# A minibinder against a putative GTP diphosphokinase from Pseudorhizobium

Target sequence, possibly one domain of the protein: MNSDVAHAREIAEAALAGRVKKGGEPLLEHVARVAASVADEIEQIIAWLHDVPENAPEWTLERLHQEGFAPAVLAAVDALTRREGESHADLVRRAAANPLARKVKLADLRDNLATAERTGGDGEKYRNGLRLLEA

Starting binder: SNLTPKEQYEEATKELSDKLTELAERHKAHPEKEEAQRGKPEREAKPYLDKFTAAYVGYISALEEEARRQ

Computed backbone of the complex, before any changes:
């Protein structure tokens, strides 16, 4: 039933193992919360994978394609993966233009903002990203 | 092109899938030459990903328009 979501989770667990965010939180904890905050299975798959290519470059889009993930998933993950020289604002705009990526980026920004507020960090980047998604 | 939004989406889907398959096969055949491109698969795939996203948006828009006309 949910084997595709489980497969995405397994890849993220392997690819992101040991990686931490600023402040020491495991990156996987952030990814898991984002996946839990979206409703549709395709969104959950995208959420589990959204940090994988950026943090584990051996997990290329063509490798993810070989794992059986649909083109819609791959295009959304690409829209969520920062390109060389791309500002955060331009990444958010690019994610906003893809309907599936937009939903995951909204969840991603909300989680990062909540974490920044809990830890006394600067949330302004994430507030700006949320405003861009409203435009 | 005289393709419907659905047909454009299906075409873009196939083109992207074919390109990603080609890239994976090329990497498998020549892993050392492809390592310089590690972490940047979107460089060659970028036009296909962009075309797919535009076609997907167009298809979704057509479905939404059809639903409003009910």
């Amino acid at each position: 039933m949910n084997s595709d979501v489980a497969h995405a989770r397994e890849i993220a667990e392997a690819a992101l193992a040991g990686r931490v965010k600023k402040g020491g939180e495991p990156l996987l904890e952030h990814v898991a919360r984002v996946a839990a905050s979206v409703a549709d299975e395709i969104e959950q798959i995208i959420a589990w994978l959204h940090d994988v290519p950026e943090n584990a470059p051996e997990w290329t889009l063509e490798r993810l394609h070989q794992e059986g993930f649909a083109p819609a998933v791959l295009a959304a993950v690409d829209a969520l993966t920062r390109r060389e020289g791309e500002s955060h604002a331009d990444l958010v705009r690019r994610a906003a233009a893809n309907p599936l990526a937009r939903k995951v980026k909204l969840a991603d920004l909300r989680d990062n903002l909540a974490t920044a507020e809990r830890t006394g960090g600067d949330g302004e980047k994430y507030r700006n990203g949320l405003r861009l998604l409203e435009a | 092109s005289n393709l419907t939004p659905k047909e454009q989406y299906e075409e873009a889907t196939k083109e992207l899938s074919d390109k990603l398959t080609e890239l994976a096969e090329r990497h498998k055949a020549h892993p050392e030459k492809e390592e310089a491109q590690r972490g940047k698969p979107e460089r060659e795939a970028k036009p296909y990903l962009d075309k797919f996203t535009a076609a997907y948006v167009g298809y979704i828009s057509a479905l939404e328009e059809e639903a409003r006309r009910q």

The site combined a largely nonpolar patch (target L61, P71, A72, A75, P99 and L100) with polar borders. Target E62, H65 and Q66 formed one border, and D78 and the loop from T81 to E84 formed another. The binder's first helix lay along target E62, H65 and P71, while its second ran from P57 past the charged loop to P99.

All structures were computed, and every effect on binding was judged from a prediction model's assessment of the interface, with nothing measured. Each candidate carried substitutions in the incumbent, the best binder up to that point, and was compared with it.

## The nonpolar patch and the charged loop

Candidate 1 combined K40Q and T53R in the second helix. Binder K40 had no lasting contact with the target, whereas T53 rested against target N98. The pair was predicted to be strongly damaging, and the binder could no longer be placed reliably. Arginine may have been too bulky for the space threonine occupied, although K40Q could not be excluded as a cause.

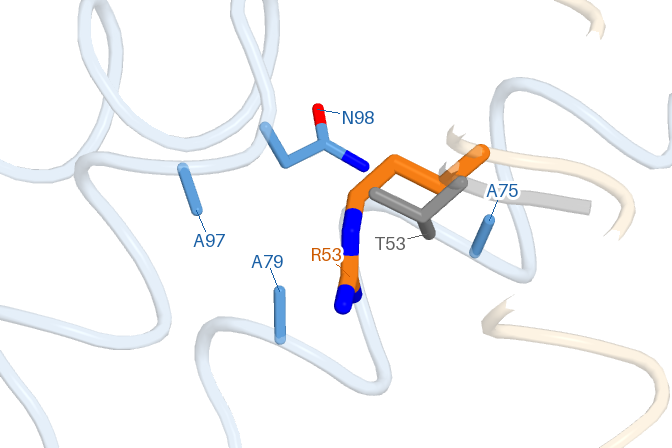
T53R near target A75, A79, A97 and N98, with the old side chain in gray, the new one in orange and target residues in blue. Dashes in these pictures mark polar contacts in a single prediction; some don't hold up in repeat predictions, and the text doesn't count them.

Candidate 2 carried S17L and K46I. Binder S17 had a backbone hydrogen bond with target H65, and K46 lay against the similarly charged target R83. The prediction was strongly advantageous, making this the incumbent. L17 packed against target H65 and P71, I46 kept the contact with R83, and binder D50 gained a salt bridge to R83 while approaching the acidic target D78. Binder E42 no longer sat close to D78. Better seating of the helices may have explained the gain, but neither substitution could be credited alone.

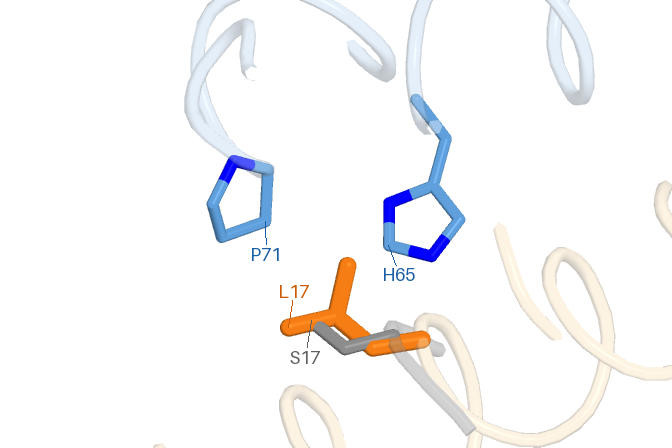
S17L beside target H65 and P71.

Candidate 3 introduced R38Y and Y56L at opposite ends of the second helix's contact face, where R38 touched target P57 and Y56 covered target P99 and L100. Together they were predicted to be severely damaging. No dependable binding arrangement emerged, so contacts could not show whether adding one aromatic ring or removing the other was responsible.

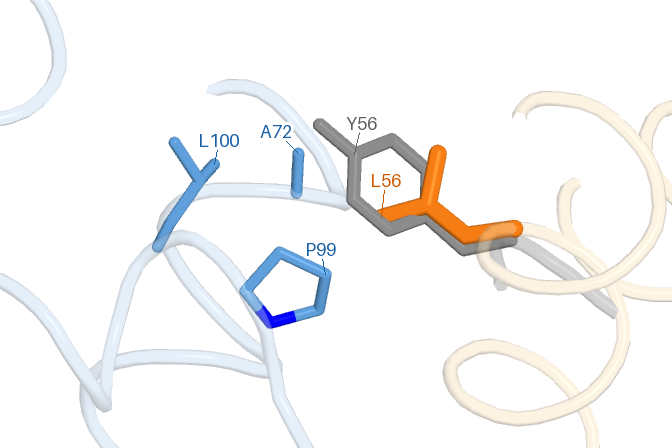
Y56L, laid onto the incumbent's pose, with target A72, P99 and L100.

Candidate 4 paired E42R with Y56Q. In the incumbent, E42 sat near another acid, target E62, and Y56 still lay on target P99 and L100. This pair was predicted to be advantageous and was carried forward. R42 formed a salt bridge with target D78, packed against T81 and hydrogen-bonded to the backbone of T81 and R82, despite the nearby positive charges of R83 and R94. Q56 retained the contact with target P99, which binder I60 now also touched. Replacing an acid near target acids plausibly helped, though its share was not isolated.

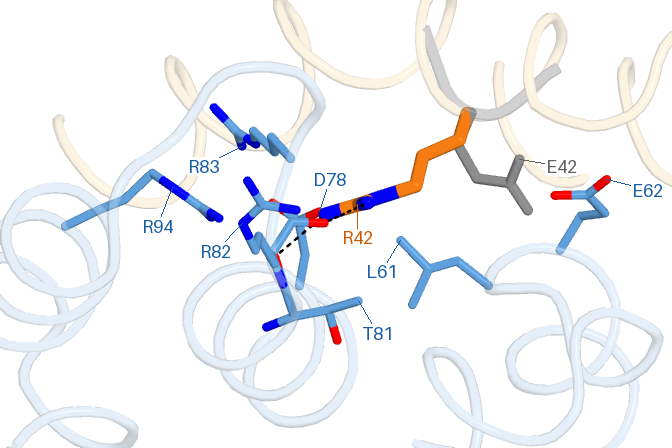
E42R among target L61, E62, D78, T81, R82, R83 and R94.

## The first helix along target H65

Candidate 5 contained L17D and L23V. Binder L17 had rested on target H65 and P71, and L23 on target E62. The substitutions were predicted to be tolerated, leaving the incumbent in place. D17 hydrogen-bonded to H65, V23 still reached E62, and binder L16 picked up P71. Binder T21 lost its bond to H65, and binder L20 and L49 lost touch with target L61. The gains and losses may have roughly cancelled.

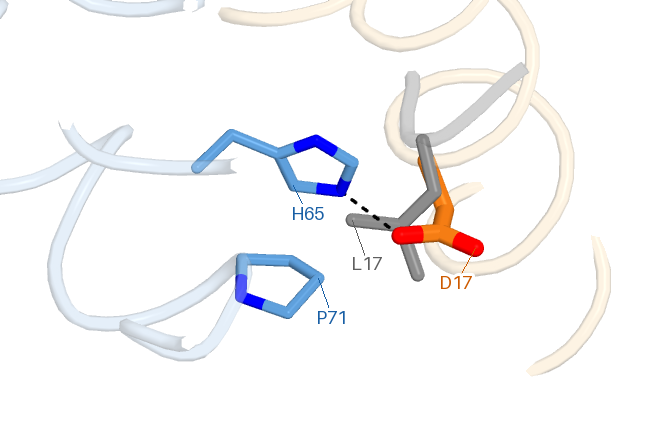
L17D beside target H65 and P71.

In candidate 6, L17V shortened the side chain on target H65 and P71, while I46R replaced the isoleucine against target R83. The predicted effect was neutral, and neither was kept. V17 only grazed its partners, and binder L16 again met P71. R46 packed against R83 despite their like charges, while binder R42 lost its links to target D78 and T81. This suggested that charge relief at position 46 was not a sufficient explanation for candidate 2.

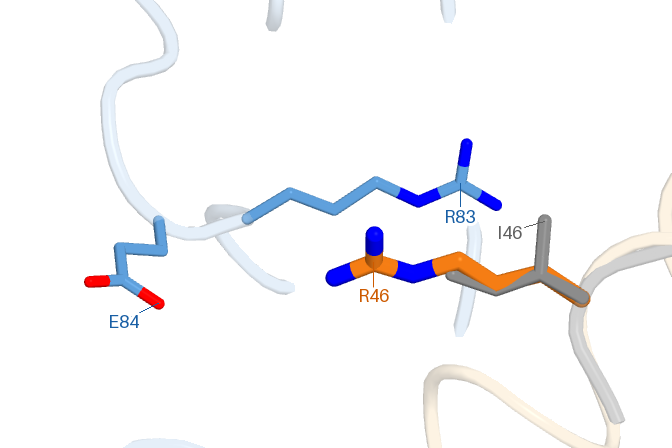
I46R with target R83 and E84.

Candidate 7 trimmed both helices with L20A and R38V. Binder L20 had contacted target L61, E62 and H65, and R38 had touched target P57. The smaller residues were predicted to be tolerated, without displacing the incumbent. A20 reached only H65, and V38 had no consistent partner. Binder L17 lost H65 as L16 gained target P71. Neither long side chain appeared essential.

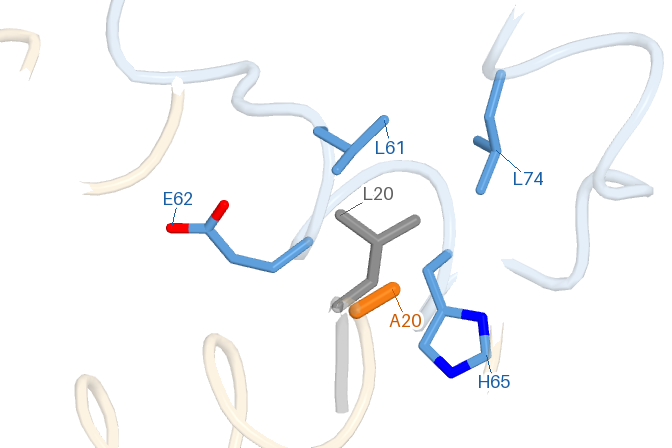
L20A facing target L61, E62, H65 and L74.

Candidate 8 combined L17S, restoring serine where leucine touched target H65 and P71, with T21K, replacing a hydrogen-bond partner of H65. The prediction was essentially unchanged, and the incumbent stayed. Both new side chains made only glancing contact, while binder L16 settled against P71. That neighbour may have compensated, or this stretch of helix may have contributed little.

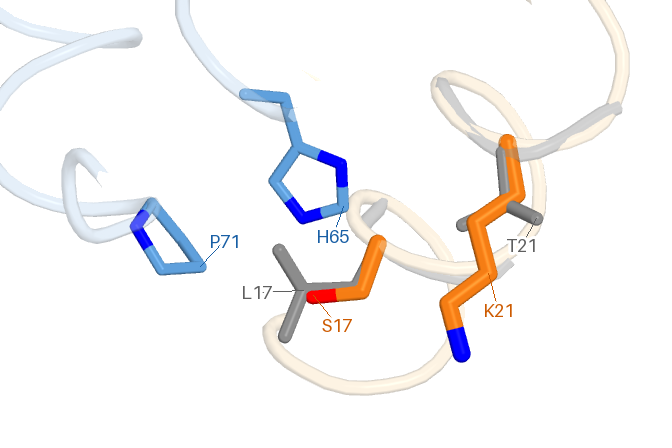
L17S and T21K near target H65 and P71.

## The polar borders around target E62 and D78

Candidate 9 made the single substitution P41N in the second helix, where proline only brushed target E62. It was predicted to be advantageous and became the incumbent. N41 itself hardly touched E62 either. However, binder H27 now packed against and hydrogen-bonded to E62, binder A24 lost its contact with that residue, and binder R38 reached target E58. Proline lacks a backbone amide hydrogen and can distort a helix, so its removal probably acted indirectly, by repositioning other residues.

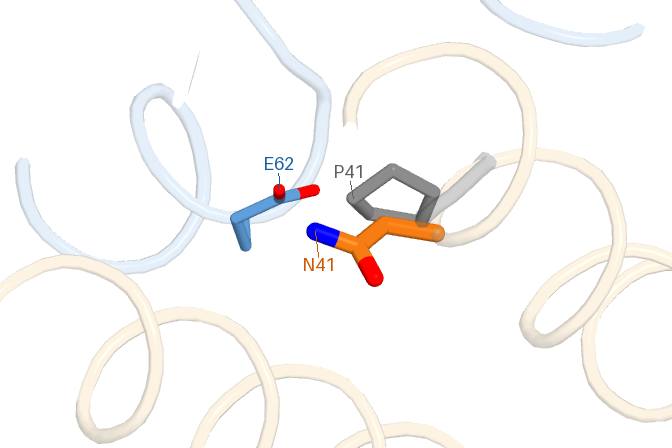
P41N near target E62.

Candidate 10 carried T21I and R42K. Binder T21 had hydrogen-bonded to target H65, and R42 had engaged target D78, T81 and R82. The pair was predicted to be tolerated and was not retained. I21 lay against H65, binder A24 regained target E62, and K42 made no persistent contact. The arginine's detailed network thus seemed dispensable, and having a positive residue in place of an acid may have mattered more.

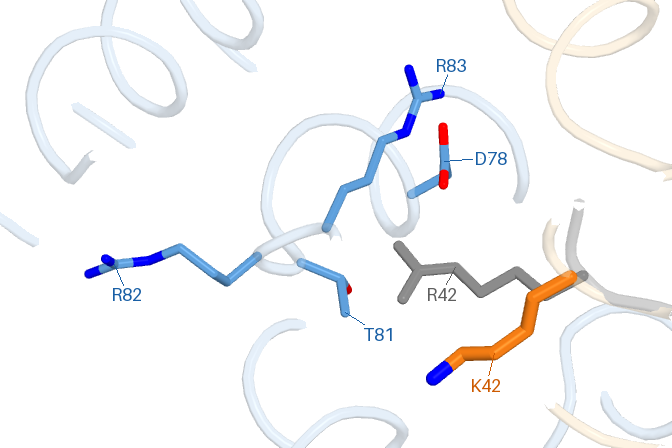
R42K with target D78, T81, R82 and R83.

Candidate 11 joined D50K to V57A. Binder D50 had formed a salt bridge with target R83 while lying near D78, and V57 had touched target P99. A strongly damaging effect was predicted, with no reliable placement of the binder. Reversing the charge beside R83 could have turned attraction into repulsion, but reduced packing against P99 was also a possible cause.

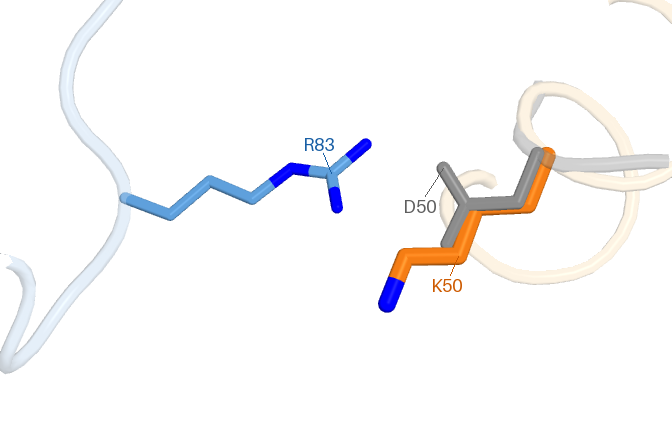
D50K, laid onto the incumbent's pose, beside target R83.

Candidate 12 tested L17D alone, at the leucine lying on target H65 and P71. It was predicted to be tolerated, so the incumbent remained. D17 hydrogen-bonded to H65 as binder T21 lost its own bond, and binder L16 and L20 gained contacts with target P71 and L74, respectively. Neighbouring residues apparently made up for the missing leucine.

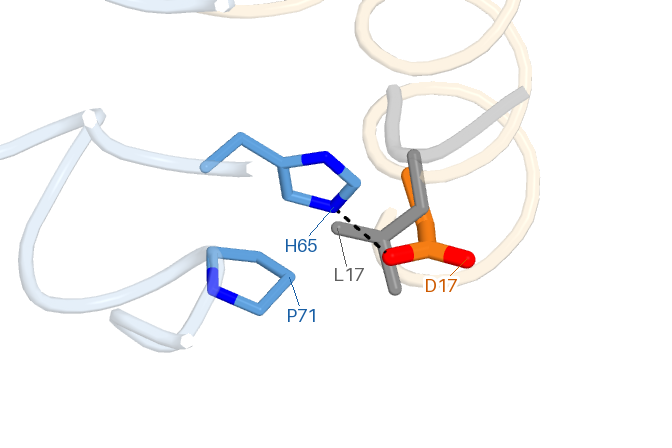
L17D with target H65 and P71.

Candidate 13 combined R42I and D50E, altering the binder's salt-bridge partners for target D78 and R83, respectively. The combination was predicted to be severely damaging, and the model found no convincing bound arrangement. Isoleucine put a branched, nonpolar group in charged surroundings, while glutamate kept the negative charge but extended it, perhaps toward D78. Either or both could have been responsible.

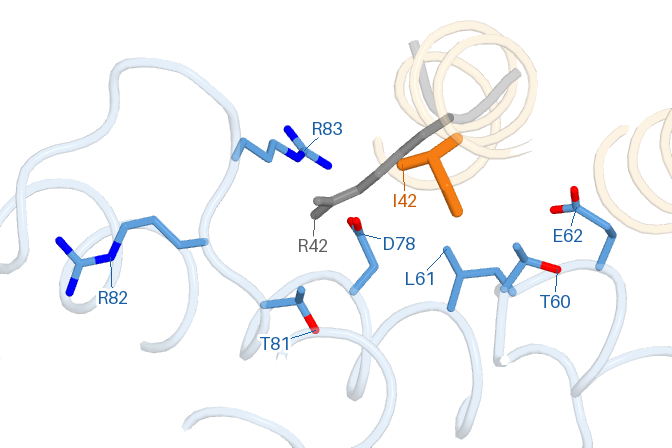
R42I, laid onto the incumbent's pose, among target E62, D78, T81, R82 and R83.

Candidate 14 introduced H27N in the first helix, where histidine both packed against and hydrogen-bonded to target E62. The predicted outcome was neutral, and histidine stayed. N27 kept the hydrogen bond without the packing, suggesting that a smaller polar group sufficed.

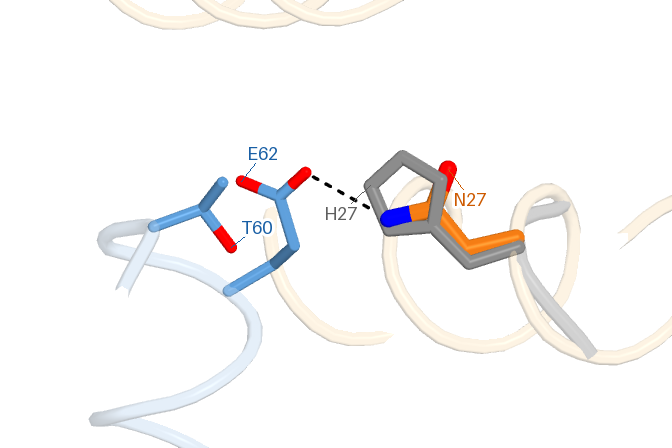
H27N beside target T60 and E62.

Candidate 15 replaced the same partner of target E62 with a larger ring, through H27Y. This too was predicted to be tolerated and was not adopted. Y27 preserved both kinds of contact with E62, while binder R42 stopped packing against target T81. Size seemed to matter little among these side chains, all of which could donate a hydrogen bond.

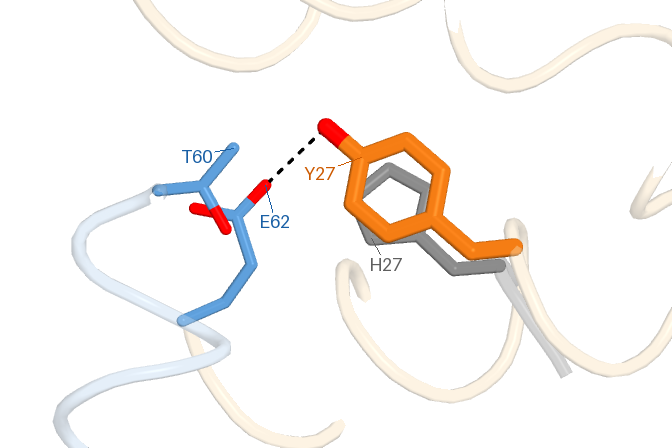
H27Y beside target T60 and E62.

## The surface at target P71, A72 and A75

Candidate 16 made F52R in the second helix, where phenylalanine covered target P71, A72 and A75. The substitution was predicted to be strongly damaging. R52 still touched P71 and A72 but lost A75. Binder Q56 lost target P99 and binder R42 lost its bond to the target R82 backbone, although binder N41 gained a hydrogen bond to target E62. These nonpolar target residues probably suited a phenyl ring far better than a charged group needing water or a counter-charge.

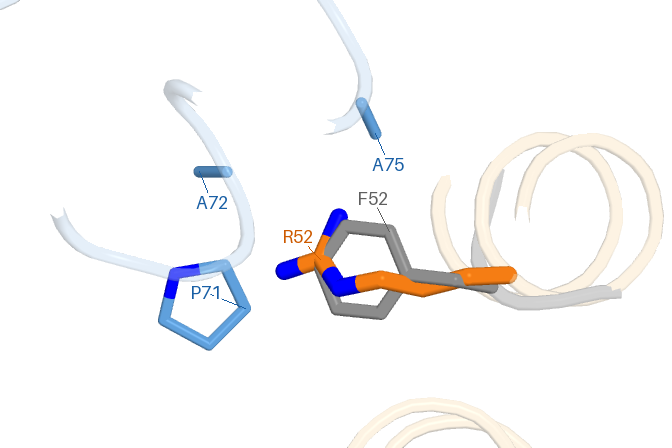
F52R against target P71, A72 and A75.

## The whole interface

Candidate 9 was the best design overall and was predicted to be far better than the start. It carried S17L, P41N, E42R, K46I and Y56Q.

Final binder: SNLTPKEQYEEATKELLDKLTELAERHKAHPEKEEAQRGKNRREAIPYLDKFTAAQVGYISALEEEARRQ

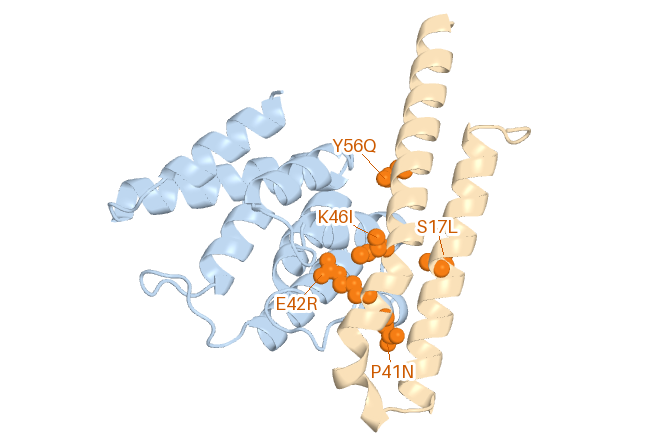
The final complex, with the target in pale blue, the binder in pale orange and side chains that differ from the start as orange spheres.

The predictions favored an interface carried mainly by the binder's second helix. They preferred phenylalanine to arginine at position 52, over target P71, A72 and A75, and asparagine to proline at position 41. These were the clearest lessons, because both came from single substitutions. Binder L49 and I60 added nonpolar packing but were never varied.

Paired substitutions pointed more tentatively to arginine or lysine at binder position 42, aspartate at 50 facing target R83, a compact threonine at 53 against target N98, and valine at 57 against target P99. Binder position 46 accepted isoleucine or arginine. The first helix was more permissive, taking varied residues at 17 and 21, smaller ones at 20 and 23, and different hydrogen-bond donors at 27.

The predictions argued against burying a charge at binder position 52 or keeping proline at 41. They also disfavored the combinations K40Q with T53R, R38Y with Y56L, D50K with V57A, and R42I with D50E.